The target is Nuclear receptor 2C2-associated protein from the obscura subgroup.

Target sequence: MNVLTNVKFTCRVSSVLNKDVKQYGKQYMFDQNDDTSWSSDEGTPQWIIMTLDEPQTVTGLSLQFQGGFSGQQFTALVYSHSREGEPTYQETFYPEDINSPQRFYFKDASLTKSCSKIKLVFESMSDLFGRIIVYNFQILS

Starting nanobody, numbered sequentially along its chain: QVQLVESGGGLVQVGGSLRLSCVVSGSFSTFILIGWYRQAPGKRREMVADISGSGGTSYAGSVKGRFTISRDNAKKTSYLQMNNVKPEDTGVYYCRLVGRNSYWGQGTQVTVSS

Modelled complex:
């Protein structure tokens, strides 16, 4: 179940292709529209930061990339509160370079029962210039 | 339902110029990038250049300064202007539409001769 349908949240991203937030902005990861996406600018790392207005029990993530513009390796950092500090859990995942949605479940979900912030850090992309394209992003309970 | 057709390939002398066209047809709502790729005999297909819906461009290092990608939205066409061509530019050139799905053309042959 996608927790983002049940809680107010804010999202920040590392960059937007050509700084054109109107066409390629972060909002397009959450609009349930397969024709729109967040598309980053060049560089590494790329990242997504989600801040939830109320703590949520989370067990995993769902990400849908464009093949050739996927995050080949990312670390998820899970926080029990939104202020600065150490994550309560972190785990590294290795997505396939494909167009279909992919689910990533935390190995120790007992440490992610009270998530107020989650950061995804993409250190490696399949694109030569470090661009990432994300059509859909969900936080799973 | 989306089709891409490349044209303009052919034989060109070293140091010469050639202009490739990619016409996009069919029903699609948006795109992120239109790109040109090439494949030389015995090699993997490689990125050459791409252009975003906002007009921003990226070029592979081997073609930067020699090739120019552009587009004409009214004609739904992307162009690849190839100047000062080298023998290593020989190959089949493909265009790609990056959006909800990724679509490829059938390719156009470019052969650089001395």

All structures here, and all judgments of how a mutation affects binding, are computed rather than measured.

## Design 1: S29P and G56L

Would S29P with G56L tighten or loosen the grip on the target? Loosen it greatly, the prediction says. In the parent, the best design so far, S29 in CDR1 has no stable contact, and G56 in CDR2 only grazes target N18. The variant cannot be placed reliably on the target. Proline restricts the backbone and leucine adds bulk, so either might distort its loop.

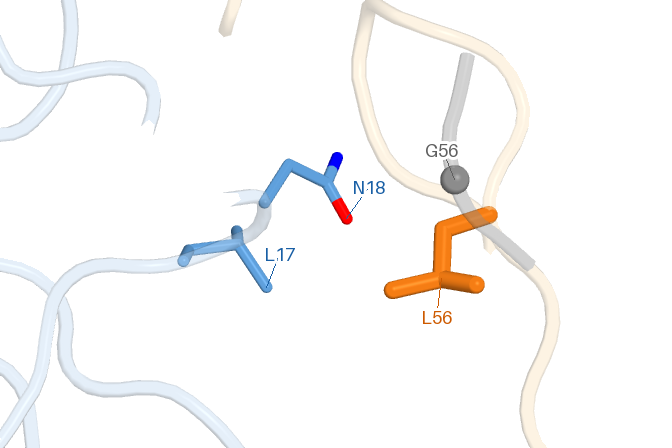
G56L near target L17 and N18, with the old side chain in gray, the new one in orange and target residues in blue. The close-ups each come from a single predicted structure, whose polar contacts are dashed; a bond that most other predictions lack is treated as absent in the text.

## Design 2: S54R and G99P

Is predicted binding lower or higher after S54R and G99P? Much lower. The parent's S54, in CDR2, rests against target N18 and D20 and hydrogen-bonds to D20. Its G99, in CDR3, makes a backbone hydrogen bond to target Y135. No dependable complex emerges for the variant. Arginine may be too long for the serine's niche, or proline may bend CDR3 out of position.

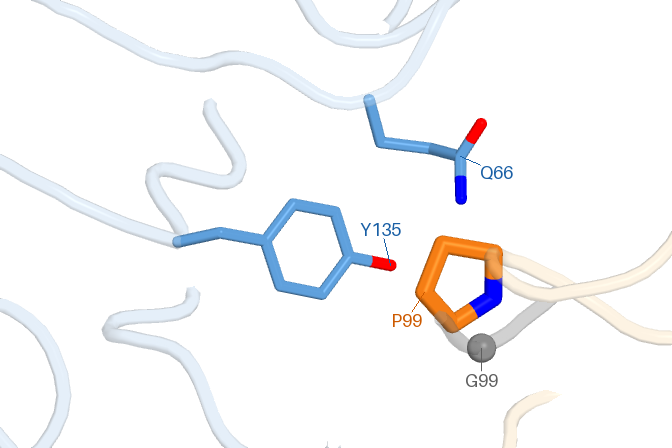
G99P laid onto the parent's pose, with target Q66 and Y135.

## Design 3: F31P and G56Y

Does combining F31P with G56Y raise, lower or preserve binding? It lowers computed binding sharply. Binder F31 in CDR1 lightly touches target Q23 and Y24, as binder G56 does target N18. With both replaced, the binder's placement becomes uncertain. Such faint contacts hardly explain the loss, which may instead reflect altered loop shape or crowding by the tyrosine.

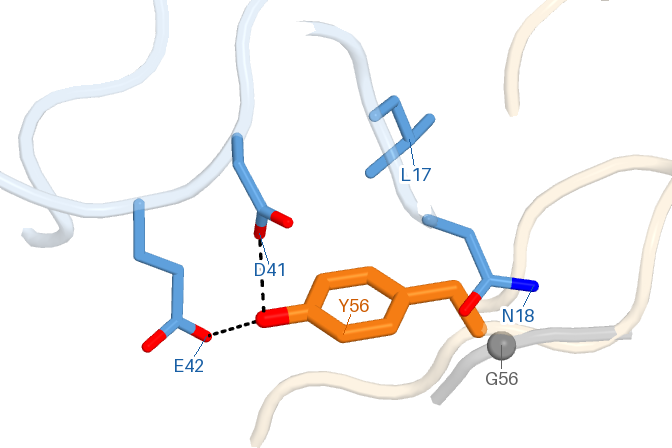
G56Y with target L17, N18, D41 and E42.

## Design 4: R96Y and R100H

Is the variant with R96Y and R100H a weaker or stronger partner? Far weaker, as modelled. Both arginines lie in the binder's CDR3. R96 hydrogen-bonds to the backbone of target G67, while R100 lies against target D34 and bonds through its own backbone to target Y135. The variant finds no convincing position. The two rings may lack the reach and charge these sites need, though their effects cannot be separated here.

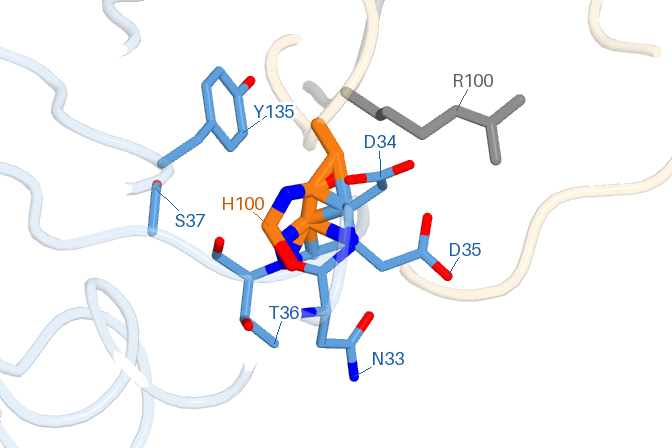
R100H with target D34, D35, Y135 and their neighbours.

## Design 5: S54W

Does S54W weaken or strengthen the binder's grip? It is predicted to weaken it severely. This mutation alone leaves the complex poorly defined. The binder's small serine fits against target N18 and D20 and forms a hydrogen bond with the aspartate. Tryptophan has no hydroxyl and probably cannot fit, which supports the idea that arginine is also too large here.

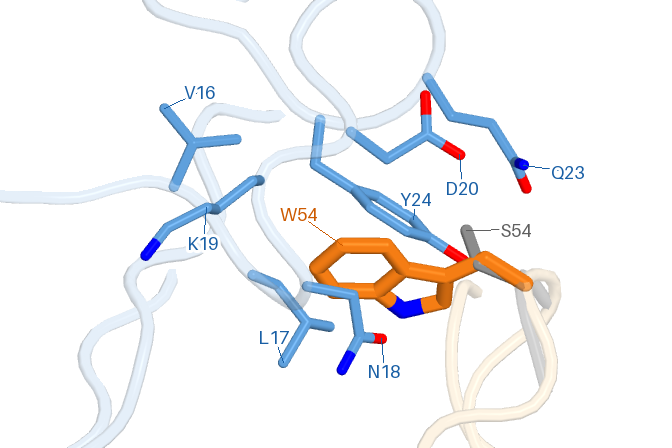
S54W laid onto the parent's pose, among target residues including N18, D20, Q23 and Y24.

## Design 6: R100H

True or false: R100H alone strengthens binding? False; predicted binding gets much weaker. Even with binder R96 intact, there is no reliable bound arrangement. The parent's R100 sits against target D34, next to another acid, D35. Histidine is shorter and mostly neutral, so it plausibly suits this patch poorly. This mutation is enough for a loss like that of design 4, leaving the effect of R96Y unknown.

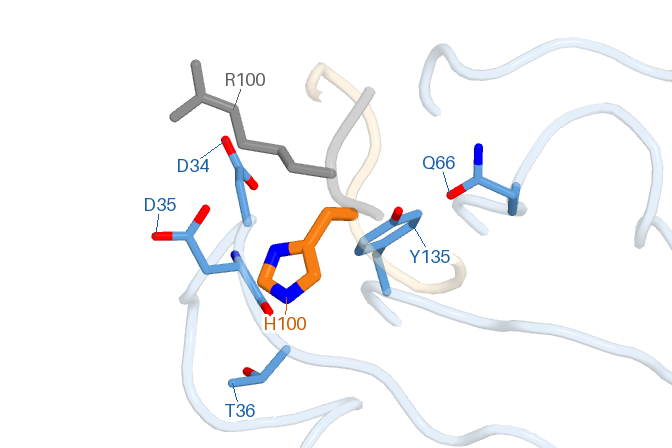
R100H with target D34, D35, T36, Q66 and Y135.

## Design 7: R100T and S102E

Would R100T with S102E tighten or loosen the grip? Loosen it substantially, by the calculation. In the parent's CDR3, R100 meets target D34 and Y135, and S102 brushes target Q66. The variant has no trustworthy placement. Removing a positive charge and adding a negative one is probably unfavorable beside the target's aspartates.

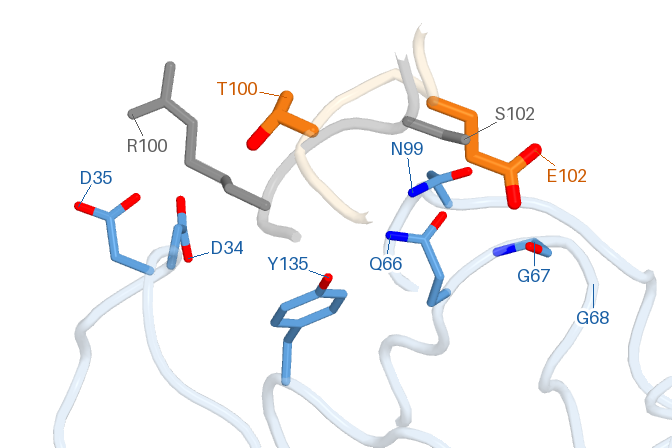
R100T and S102E laid onto the parent's pose, near target D34, D35, Q66 and Y135.

## Design 8: G99L and N101T

Is predicted binding lower or higher after G99L and N101T? Higher. In CDR3, L99 keeps the backbone hydrogen bond to target Y135. Binder N101 has no lasting contact, whereas T101 lightly touches target Q66, N99 and Y135. Over in CDR1, binder F31 gains a backbone hydrogen bond to target Y24.

Replacing a flexible glycine may steady CDR3 and help the neighbouring loop settle, but neither mutation can take sole credit. Both are carried into the new parent.

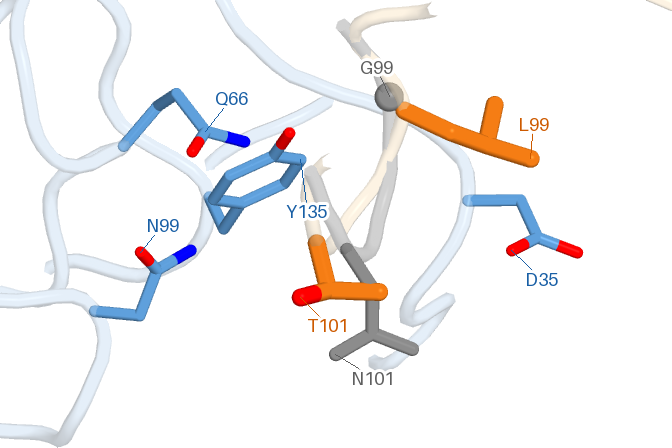
G99L and N101T with target D35, Q66, N99 and Y135.

## Design 9: F31T and G53Y

Does F31T with G53Y raise, lower or preserve binding? It is expected to lower it greatly. Binder F31 in CDR1 and G53 in CDR2 each make a backbone hydrogen bond to target Y24, and changing both leaves no credible complex. Backbone bonds still depend on the side chains around them. Tyrosine may block the close approach that glycine allows, or losing the phenyl ring may reshape CDR1.

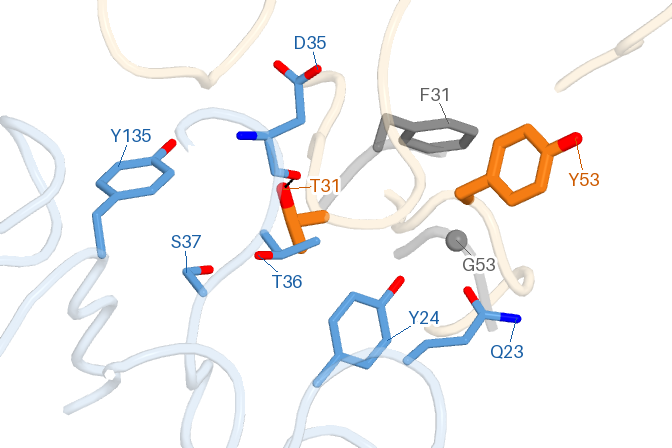
F31T and G53Y with target residues including Q23, Y24 and Y135.

## Design 10: G56R

Is the G56R variant a weaker or stronger partner? Much weaker, according to the prediction. Binder G56 only skims target N18, yet replacing it alone leaves the binder without a settled position. Together with the leucine and tyrosine designs, this suggests that CDR2 needs glycine's small size or backbone freedom here. A residue can matter while hardly touching the target.

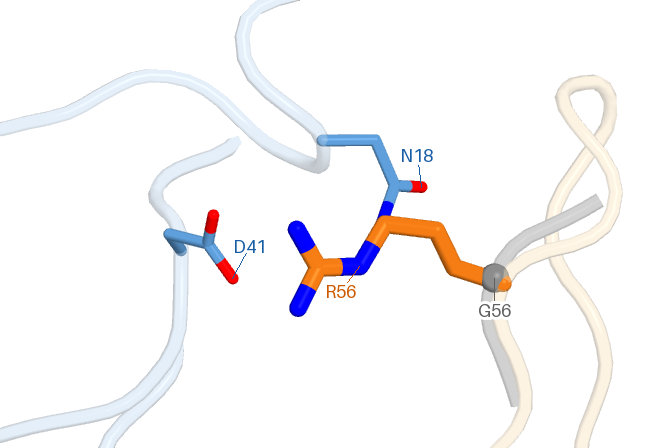
G56R laid onto the parent's pose, with target N18 and D41.

## Design 11: L99N

Does L99N weaken or strengthen the grip? It weakens the modelled grip. Leucine and asparagine at this CDR3 position make the same backbone hydrogen bond to target Y135, so the contacts do not explain the difference. Since the two are similar in size, the position may prefer a nonpolar side chain. The parent keeps leucine.

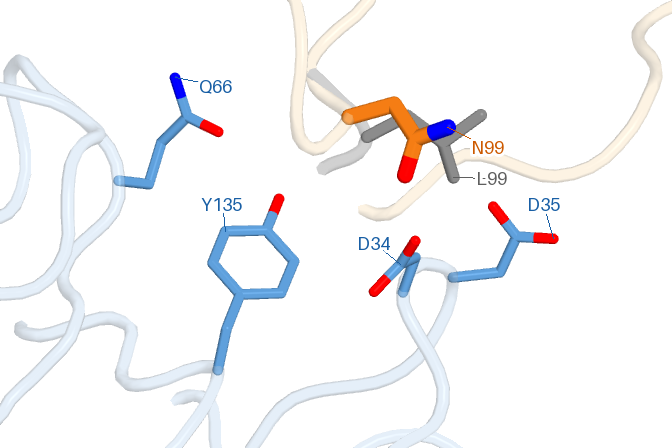
L99N with target D34, D35, Q66 and Y135.

## Design 12: S52N and Y59R

True or false: S52N with Y59R strengthens binding? False; computed binding falls steeply. In the parent's CDR2, S52 nestles against target L17 and hydrogen-bonds to target N18, while Y59 just reaches target F129. How the variant would sit is unclear. Asparagine may be too long to reproduce the serine's bond, although the new arginine could also be responsible.

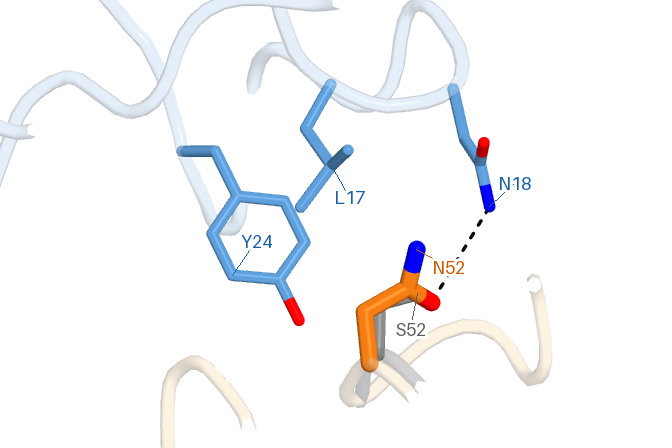
S52N with target L17, N18 and Y24.

## Design 13: Y59V

Would Y59V tighten or loosen the grip? Tighten it, the prediction says. Valine at this CDR2 position makes only glancing contact with target F129, just as tyrosine does, so the contacts offer no clear reason. Valine favors extended backbone shapes and might support neighbouring binder S58, which meets target E42 and F129. Y59V joins the parent.

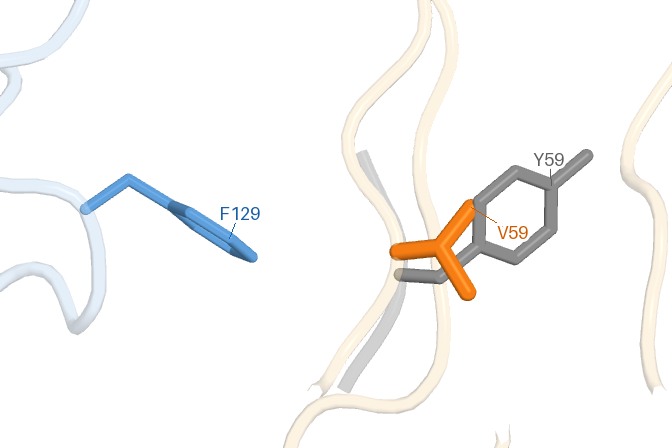
Y59V beside target F129.

## Design 14: T30S and L99F

Is predicted binding lower or higher after T30S and L99F? Higher. In CDR1, T30 grazes target Q23, while S30 has no persistent contact. In CDR3, L99's backbone hydrogen bond to target Y135 gives way to packing between F99 and target D35.

The broad ring may cover more of the target, and its slightly positive edge can suit a carboxylate. That would fit a nonpolar preference at this position, but T30S may contribute too. Both mutations are carried forward.

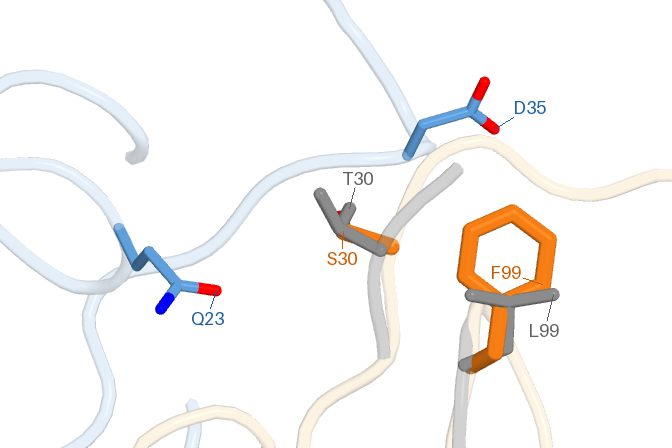
L99F and T30S with target Q23 and D35.

## Design 15: F99P and T101D

Does F99P with T101D raise, lower or preserve binding? It lowers predicted binding by a wide margin. Binder P99 loses the ring's contact with target D35 and merely brushes target Q66 and Y135. Of the threonine's light contacts, binder D101 retains only the one with target N99.

Between the two mutations, binder R100 loses the packing and salt bridge that it makes with target D35 in the current parent. Proline may redirect the loop, or the added acid may compete for the arginine.

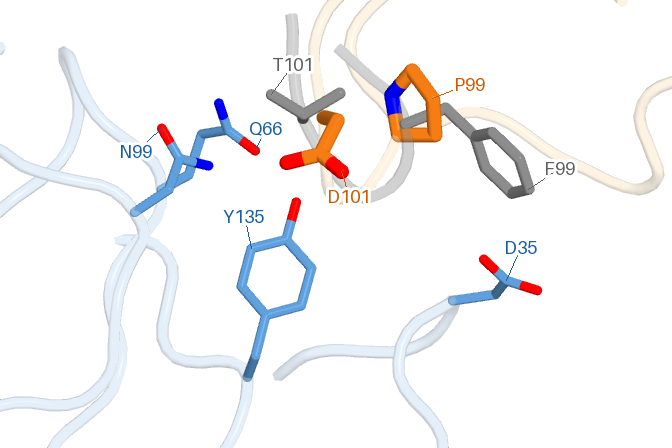
F99P and T101D with target D35, Q66, N99 and Y135.

## Design 16: R100W and T101N

Is the variant with R100W and T101N a weaker or stronger partner? Far weaker, as computed. Binder W100 still lies against target D34 and keeps the backbone bond to target Y135, but the packing and salt bridge with target D35 disappear. Binder N101 makes the same light contacts as T101. Losing arginine's charge is therefore the likelier cause, consistent with the histidine and threonine designs, though R100W is not tested alone.

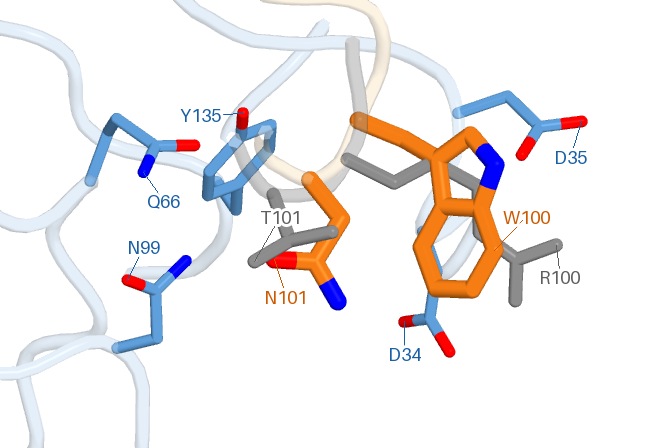
R100W and T101N with target D34, D35, Q66, N99 and Y135.

## Design 17: G56T and S102L

Does G56T with S102L weaken or strengthen the grip? It is predicted to weaken it greatly. In this parent, G56 grazes target N18 and S102 hydrogen-bonds to target Q66. The variant yields no well-defined complex. Leucine's side chain cannot form hydrogen bonds, and threonine replaces a glycine that already appears sensitive, so either could account for the loss.

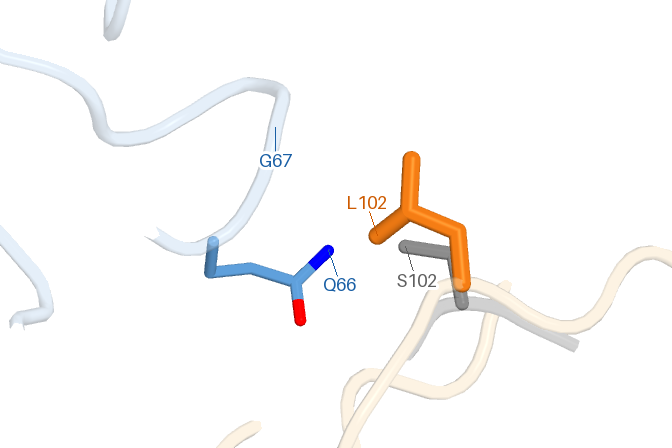
S102L with target Q66 and G67.

## What the target wants

The best design overall is design 14, which differs from the start by T30S, Y59V, G99F and N101T. It is predicted to bind far better than the starting nanobody, with a confidently modelled interface.

Its sequence: QVQLVESGGGLVQVGGSLRLSCVVSGSFSSFILIGWYRQAPGKRREMVADISGSGGTSVAGSVKGRFTISRDNAKKTSYLQMNNVKPEDTGVYYCRLVFRTSYWGQGTQVTVSS

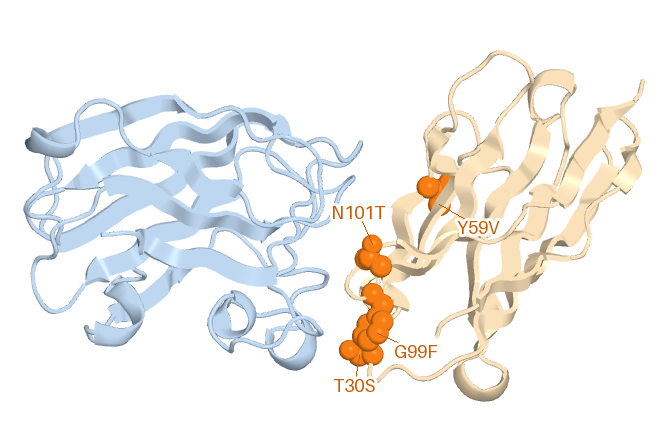
The whole complex, with the target in pale blue, the binder in pale orange and side chains that differ from the start as orange spheres.

In CDR3, the predictions favor arginine at binder position 100, where it lies along target D34 and pairs with D35. Beside it they favor a large nonpolar residue at 99 and threonine at 101, although those gains come from paired mutations. Binder R96, V98 and S102 engage target Q66 and G67.

In CDR2, they favor small residues facing the target's L17 to Y24 stretch: hydrogen-bonding serines at 52 and 54, and glycines at 53 and 56. The evidence is most direct for 54 and 56. Valine is preferred to tyrosine at 59.

Several unmutated positions also carry the modelled interface. Binder I32, L33 and M47 supply nonpolar surfaces for target Y24, F69, F129, I133 and Y135. Binder D50 forms a salt bridge with target R131, and binder S58 hydrogen-bonds to target E42 and R131.

The predictions argue against bulk at binder position 54 and against replacing G56 or R100. Less directly, they disfavor proline in CDR1 or at 99, and acidic side chains at 101 or 102.